The target was a DUF3368 domain-containing protein from Cyanophyceae.

Target sequence: MNKIVINTSPLIVLFKSQLTYFLPQLFTEIIVPSRVWSEIVKAGKIDIASQQLPNSTWAKQVKVSEISSLILPWGIDCGESEVLTFALENNGYRAVIDDAAARKVAKSLNIPFMGTLGILILAKKQGLITSISEPIQALQEAGLWLSNDLIQLLKEQVKE

Starting nanobody binder, numbered sequentially along its chain: QLQLVETGGGLVKPGGSLRLSCVVSGFTSSKPTFAWVRQAPGKELEWVSSIDWNGGRTYYEDSVKGRFTISTDNAKNTLYLQMSSLKPEDTAVYYCARLDFNEDLGFFYFDHWGQGTQVTVSS

In silico complex, binder last:
């Protein structure tokens, strides 16, 4: 799959780590639901994500008018609900989500998904980077929750 | 045919120590990574510690660093978790599991589980 619909936290950490240039190189469409767009641009004007998203030509803002009745009962965040609704209702899109509750919904409903680290691994597989070490450091500093021990474990799992 | 069997749980007072064991059988010649995972009452599963079976490298969740020690005994095909300075917050069912990483999704997952052993830390 090379079309995604992306949630607030993955998009924010990619902006703050200066790794959003991966997105148009990896994916042919990058959907940002209007709730997610609003959360980013209204969070604070000093934030690099809020400054850069409106000028990002690769980002397509889409209104999700109604949350799916299959997703509503799970009680997850509004932005996540729009991301998962879009991916559920539109074939060929993969949701980009990091939160455990959102992942449980996606698994239960067979919604294709990936996390921020999945984007990083895909970038390495496609030759955009040769090592995950520096990009992972940048993501951690940008707010991706990943302890130093989990980073070392990840490097071992991908044989770096 | 990978099988994981935990023992060593029990009741212990705060500040006490306990050693959990997990007998591992049927794993292949690959370099497996094993983990301890816990679930407190009404809470989600929480990764505690991992060890690379043949490399001996160990990994710990921040809240257990300095208190818990993961180890293996290859001669006995056994994984250990030595717990010390136990707190009521450590009360949980502890599972031994095999850890892997899904590169397509970008998440760690556990593909084999033991039955769990209860650890209760209480006055």
């Amino acid at each position: 799959m090379n079309k995604i619909v992306i949630n607030t936290s993955p998009l924010i950490v990619l902006f703050k780590s200066q790794l959003t240039y991966f997105l148009p190189q990896l994916f042919t469409e990058i959907i940002v639901p209007s709730r997610v767009w609003s959360e980013i641009v209204k969070a604070g004007k000093i934030d690099i994500a809020s400054q850069q998203l409106p000028n990002s030509t690769w980002a397509k803002q889409v209104k999700v008018s109604e949350i799916s009745s299959l997703i509503l009962p799970w009680g997850i965040d509004c932005g996540e609900s729009e991301v998962l609704t879009f991916a559920l209702e539109n074939n060929g899109y993969r949701a980009v989500i990091d939160d455990a509750a959102a992942r449980k919904v996606a698994k239960s409903l067979n919604i294709p998904f990936m996390g921020t680290l999945g984007i990083l691994i895909l970038a390495k597989k496609q030759g955009l980077i040769t090592s995950i070490s520096e990009p992972i450091q940048a993501l951690q500093e940008a707010g991706l929750w990943l302890s130093n021990d989990l980073i070392q474990l990840l490097k071992e799992q991908v044989k770096e | 045919q990978l099988q994981l069997v935990e023992t060593g749980g029990g009741l212990v007072k705060p500040g006490g120590s306990l050693r959990l064991s997990c007998v591992v059988s049927g794993f292949t010649s690959s370099k497996p990574t094993f983990a301890w995972v816990r679930q407190a009452p009404g809470k989600e599963l929480e990764w505690v510690s991992s060890i690379d079976w043949n490399g001996g490298r160990t990994y710990y969740e921040d809240s257990v660093k300095g208190r818990f020690t993961i180890s293996t005994d290859n001669a006995k095909n056994t994984l250990y978790l030595q717990m010390s300075s136990l707190k009521p917050e450590d009360t949980a069912v502890y599972y031994c599991a095999r850890l892997d990483f899904n590169e397509d999704l970008g998440f760690f997952y556990f593909d084999h589980w033991g039955q769990g052993t209860q650890v209760t830390v209480s006055s």

All structures and effects were derived by comparing computed models of the complex, and none was measured.

In round 1, the sequence containing L105F, in CDR3, was predicted to bind far more loosely than the starting design, which remained the template. Binder L105 had rested against target F113 and formed a main-chain hydrogen bond with target G115. With phenylalanine, no reliable binding pose emerged, suggesting that a rigid aromatic ring was hard to accommodate here.

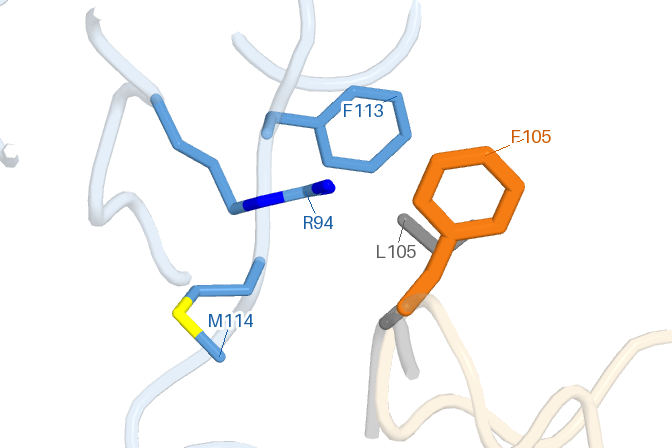
Binder L105F is shown with the old side chain in gray, the new one in orange, and target R94, F113 and M114 in blue. Only one of the repeated predictions is pictured each time, with dashes for its possible hydrogen bonds; the text counts only contacts that most of the models share.

Carrying the CDR3 replacement G106H in round 2, the binder was severely impaired in predicted binding relative to the template. G106 had only grazed target L117 and G118, yet the variant could not be placed with confidence. Histidine may have lacked room beside this target helix, or the loop may have needed the backbone freedom of glycine.

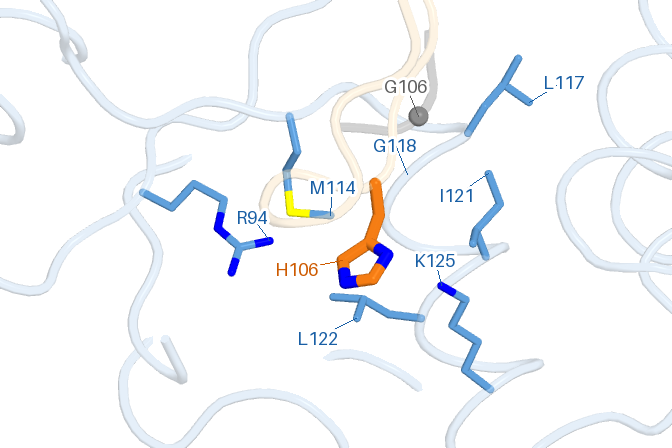
Binder G106H is shown near target M114, L117, G118 and I121.

With E103L in CDR3, the round 3 binder was expected to attach far less firmly than the template. E103 had lain against target I121 and K125, forming a salt bridge with the lysine. Leucine could offer nonpolar contact but no charge, so loss of that pairing may explain why the variant had no dependable pose.

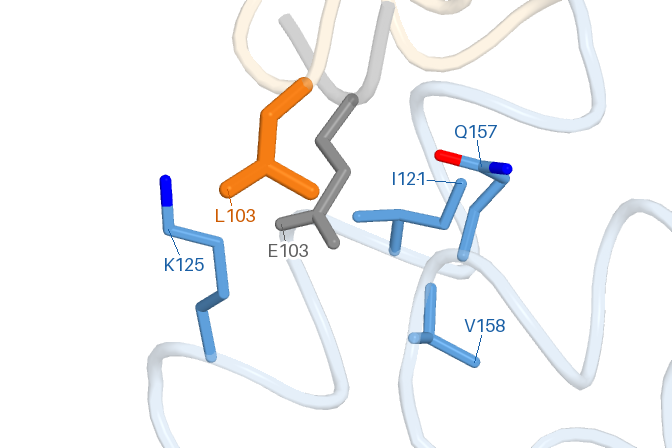
Binder E103L is shown with target I121, K125, Q157 and V158.

The round 4 variant, combining T33V in CDR1 with L99D, D100A and E103D in CDR3, was computed to bind much less tightly than the template. Binder T33 had hydrogen-bonded to target Q157, which binder D100 brushed, while binder L99 had contacted target L153 and binder E103 had paired with target K125. The variant's placement was uncertain. Removing a hydroxyl, putting a charge against leucine or shortening the salt-bridging side chain could each have hurt, but no single replacement could be blamed.

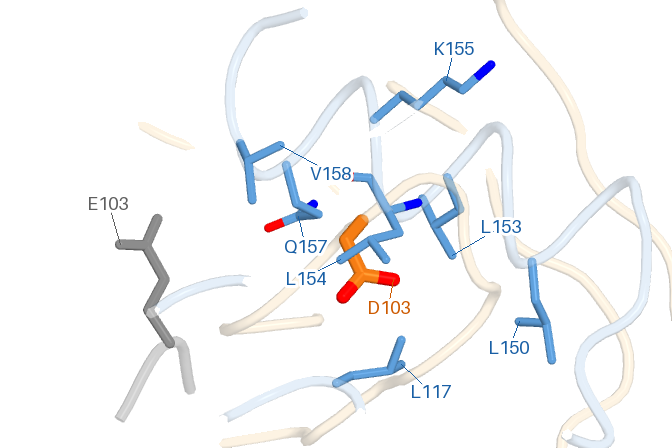
Binder E103D is shown with the variant laid onto the template's pose, alongside target residues including L117, L153, L154, Q157 and V158.

In round 5, the sequence containing D52N, in CDR2, was predicted to bind more tightly and became the template. D52 had held its negative charge close to target E156, whereas neutral N52 lay against that glutamate and hydrogen-bonded to it. Binder Y59 also gained packing and a hydrogen bond with target E156. The benefit probably came from exchanging a repelling group for a hydrogen-bond donor of nearly the same size.

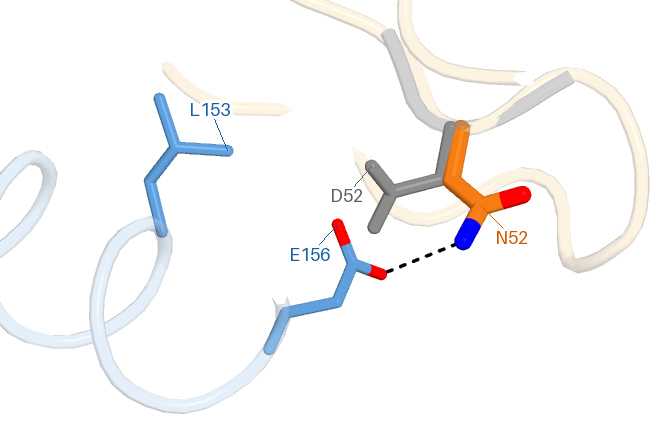
Binder D52N is shown beside target L153 and E156.

Carrying F101L in CDR3, the round 6 binder was greatly impaired in modelled binding relative to the template. The F101 ring had covered target L154, Q157 and V158, and the leucine variant found no well-defined position. Hydrophobicity alone appeared insufficient, perhaps because this helical surface needed the broad face of a ring.

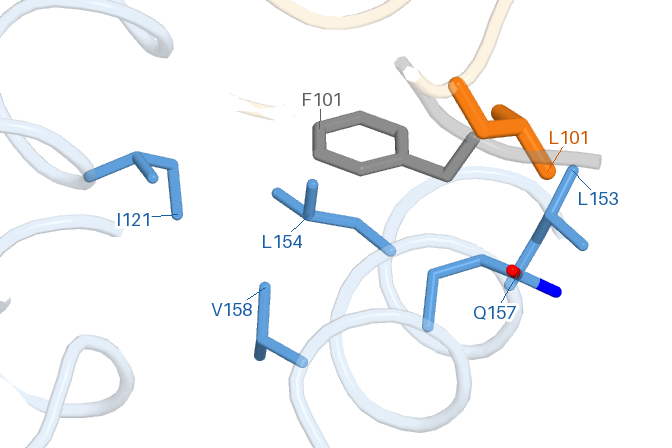
Binder F101L is shown with target I121, L154, Q157 and V158.

With G106I in round 7, the binder was expected to attach much less firmly than the template. A branched, nonpolar side chain replaced the glycine that skimmed target L117 and G118, and no trustworthy complex resulted. Since histidine had fared similarly, a need for small size or flexibility seemed likelier than a polarity preference.

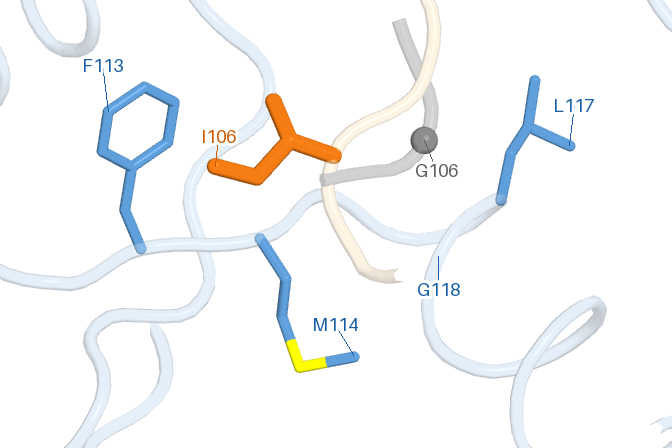
Binder G106I is shown with target F113, M114, L117 and G118.

In round 8, the CDR3 variant F107Y was computed to bind far less tightly than the template. F107 had nestled among target D98, R103, F113, M114 and G115. Tyrosine added only a hydroxyl, yet the pose became uncertain, suggesting that the ring tip had no room or no suitable partner for a polar group.

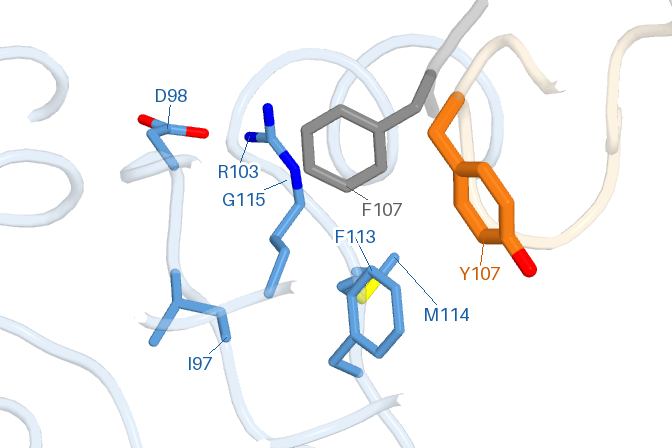
Binder F107Y is shown among target D98, R103, F113, M114 and G115.

The round 9 sequence, containing F108L in CDR3, was predicted to bind far more loosely than the template. F108 had pressed against target L153 and L154, two nonpolar helix residues. The variant could not be positioned reliably, possibly because the smaller leucine covered this patch poorly.

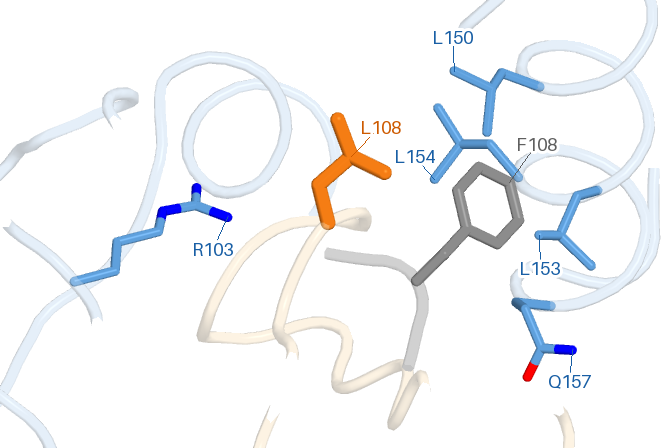
Binder F108L is shown with target L150, L153, L154 and Q157.

Carrying F107V in round 10, the binder was strongly impaired in predicted binding relative to the template and lacked a credible pose. Valine was probably too short to reproduce the ring's contacts with target D98, R103 and F113 through G115. Together with the tyrosine result, this pointed to a site closely matched to phenylalanine.

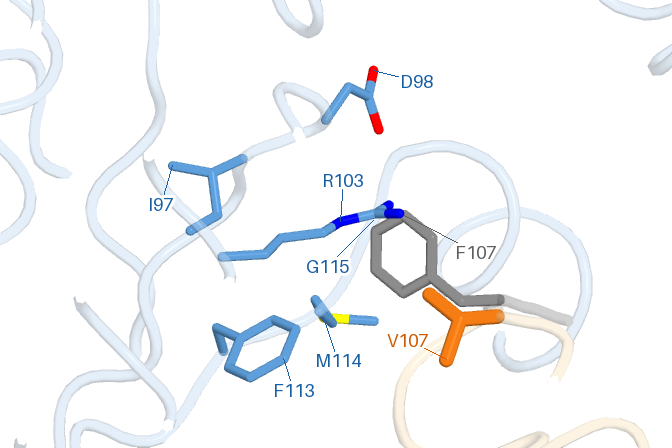
Binder F107V is shown among target D98, R103, F113, M114 and G115.

With S50Q in CDR2, the round 11 binder was expected to attach far less firmly than the template. S50 had made only glancing contact with target L153, and the variant's placement was unresolved. So light a contact did not explain the loss, although the longer glutamine may have crowded the interface.

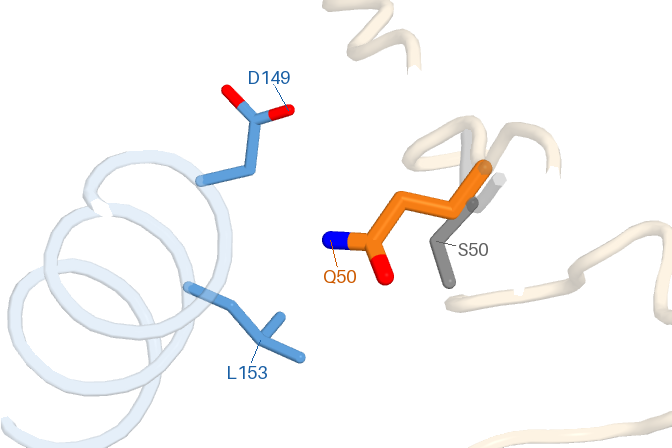
Binder S50Q is shown near target D149 and L153.

In round 12, the L105T variant was computed to bind more tightly and became the template, retaining D52N. Like leucine, threonine contacted target F113 and kept the main-chain hydrogen bond to target G115. Elsewhere, binder F108 gained contact with target Q157, while binder E103 lost its packing against target I121. The smaller residue may have let CDR3 settle differently, but these contacts did not clearly account for the gain.

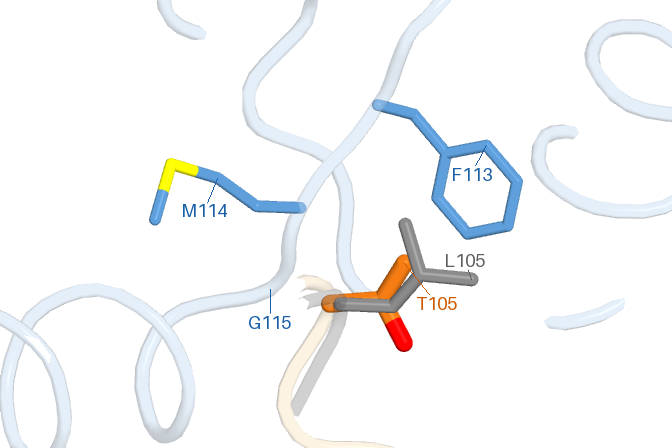
Binder L105T is shown beside target F113, M114 and G115.

The sequence containing T105Y, in round 13, was predicted to bind much more loosely than the template. Tyrosine preserved both the contact with target F113 and the main-chain bond to target G115, and binder F107 gained contact with target M114. The contacts therefore left the loss unexplained, though the similar outcome of L105F suggested that aromatic bulk was unfavorable here.

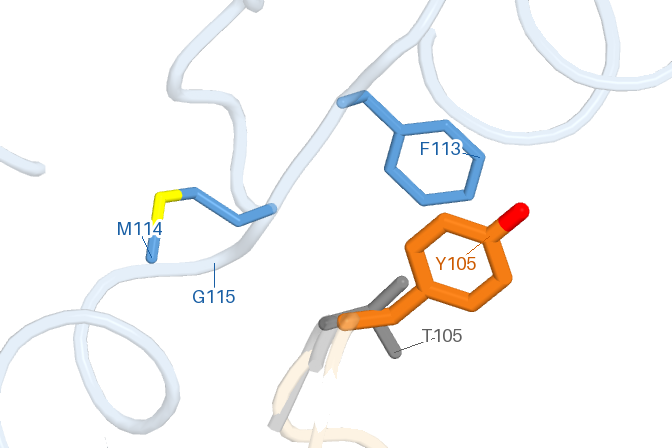
Binder T105Y is shown beside target F113, M114 and G115.

Carrying G55S in CDR2 and D100Y, T105L and Y109D in CDR3, the round 14 binder was improved in predicted binding and became the template. Binder S55, Y100 and D109 lightly touched target E156, Q157 and K107, respectively, where their predecessors had made no consistent contact. The restored L105 kept the interactions with target F113 and G115. Binder F101 gained contact with target L117 and a backbone hydrogen bond to target Q157, binder E103 regained target I121, and binder F108 lost target Q157. An acidic residue near a lysine or a better-seated loop could have helped, but none of the four replacements was tested alone.

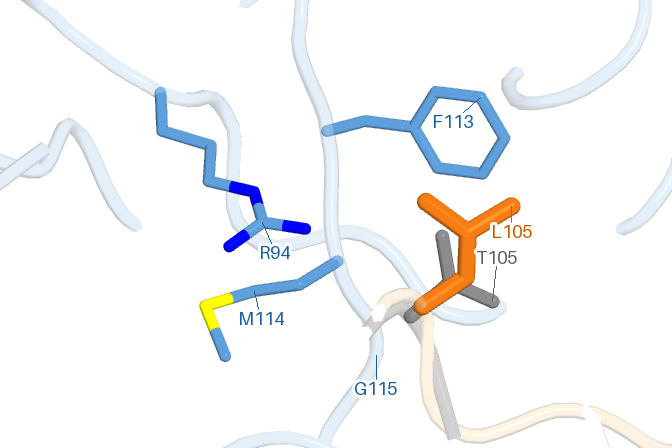
Binder T105L is shown with target R94, F113, M114 and G115.

With T33Y in CDR1, the round 15 binder was expected to attach less firmly than the template, which was kept. T33 had hydrogen-bonded to target Q157. Tyrosine instead bonded to target E156 and spread across target L153, E156 and Q157, while binder N52 and Y59 lost their packing against that glutamate. The larger residue seemed to gain its contacts at its neighbors' expense.

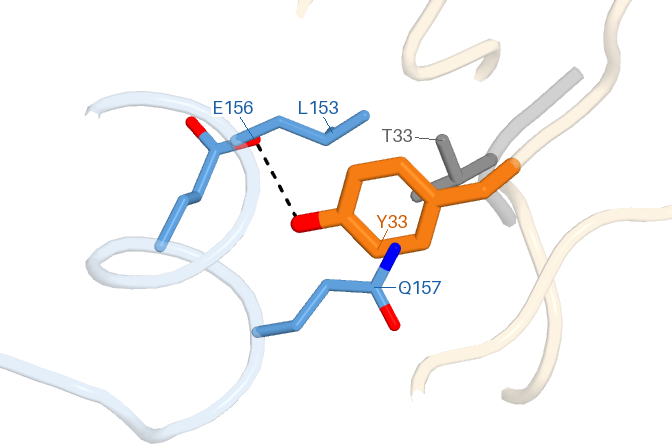
Binder T33Y is shown with target L153, E156 and Q157.

The best design overall came from round 14. It differed from the start by D52N, G55S, D100Y and Y109D, and was predicted to bind far more tightly, through a confidently modelled interface.

Final sequence: QLQLVETGGGLVKPGGSLRLSCVVSGFTSSKPTFAWVRQAPGKELEWVSSINWNSGRTYYEDSVKGRFTISTDNAKNTLYLQMSSLKPEDTAVYYCARLYFNEDLGFFDFDHWGQGTQVTVSS

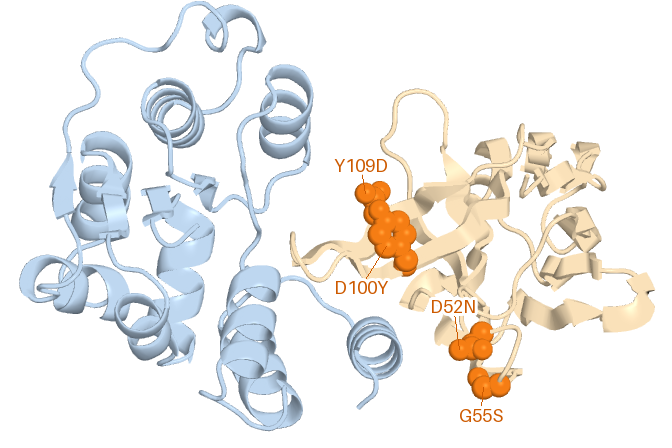
The whole final complex is shown with the target in pale blue, the binder in pale orange, and side chains differing from the start as orange spheres.

Overall, the predictions favored a binder that covered the target's L150, L153 and L154 with hydrophobic side chains, supplied by W47, Y59, L99, F101 and F108, and engaged the loop around target F113 through binder L105 and F107. Phenylalanine was preferred over every alternative tried at binder positions 101, 107 and 108. Polar partners completed the interface: binder N52 and Y59 for target E156, binder T33 for target Q157, and the acidic binder E103 for target K125. The binder's framework K65 and Y60 backbone engaged target D149, although neither residue was varied.

The predictions also favored keeping binder G106 and S50 small, a neutral hydrogen-bond donor at position 52, and a nonaromatic residue at 105, where threonine outranked leucine in the only direct comparison. Binder S55, Y100 and D109 were supported only as part of a group. Disfavored choices were a negative charge facing target E156, leucine in place of binder E103, an added hydroxyl on binder F107, and aromatic bulk at binder positions 33 and 105.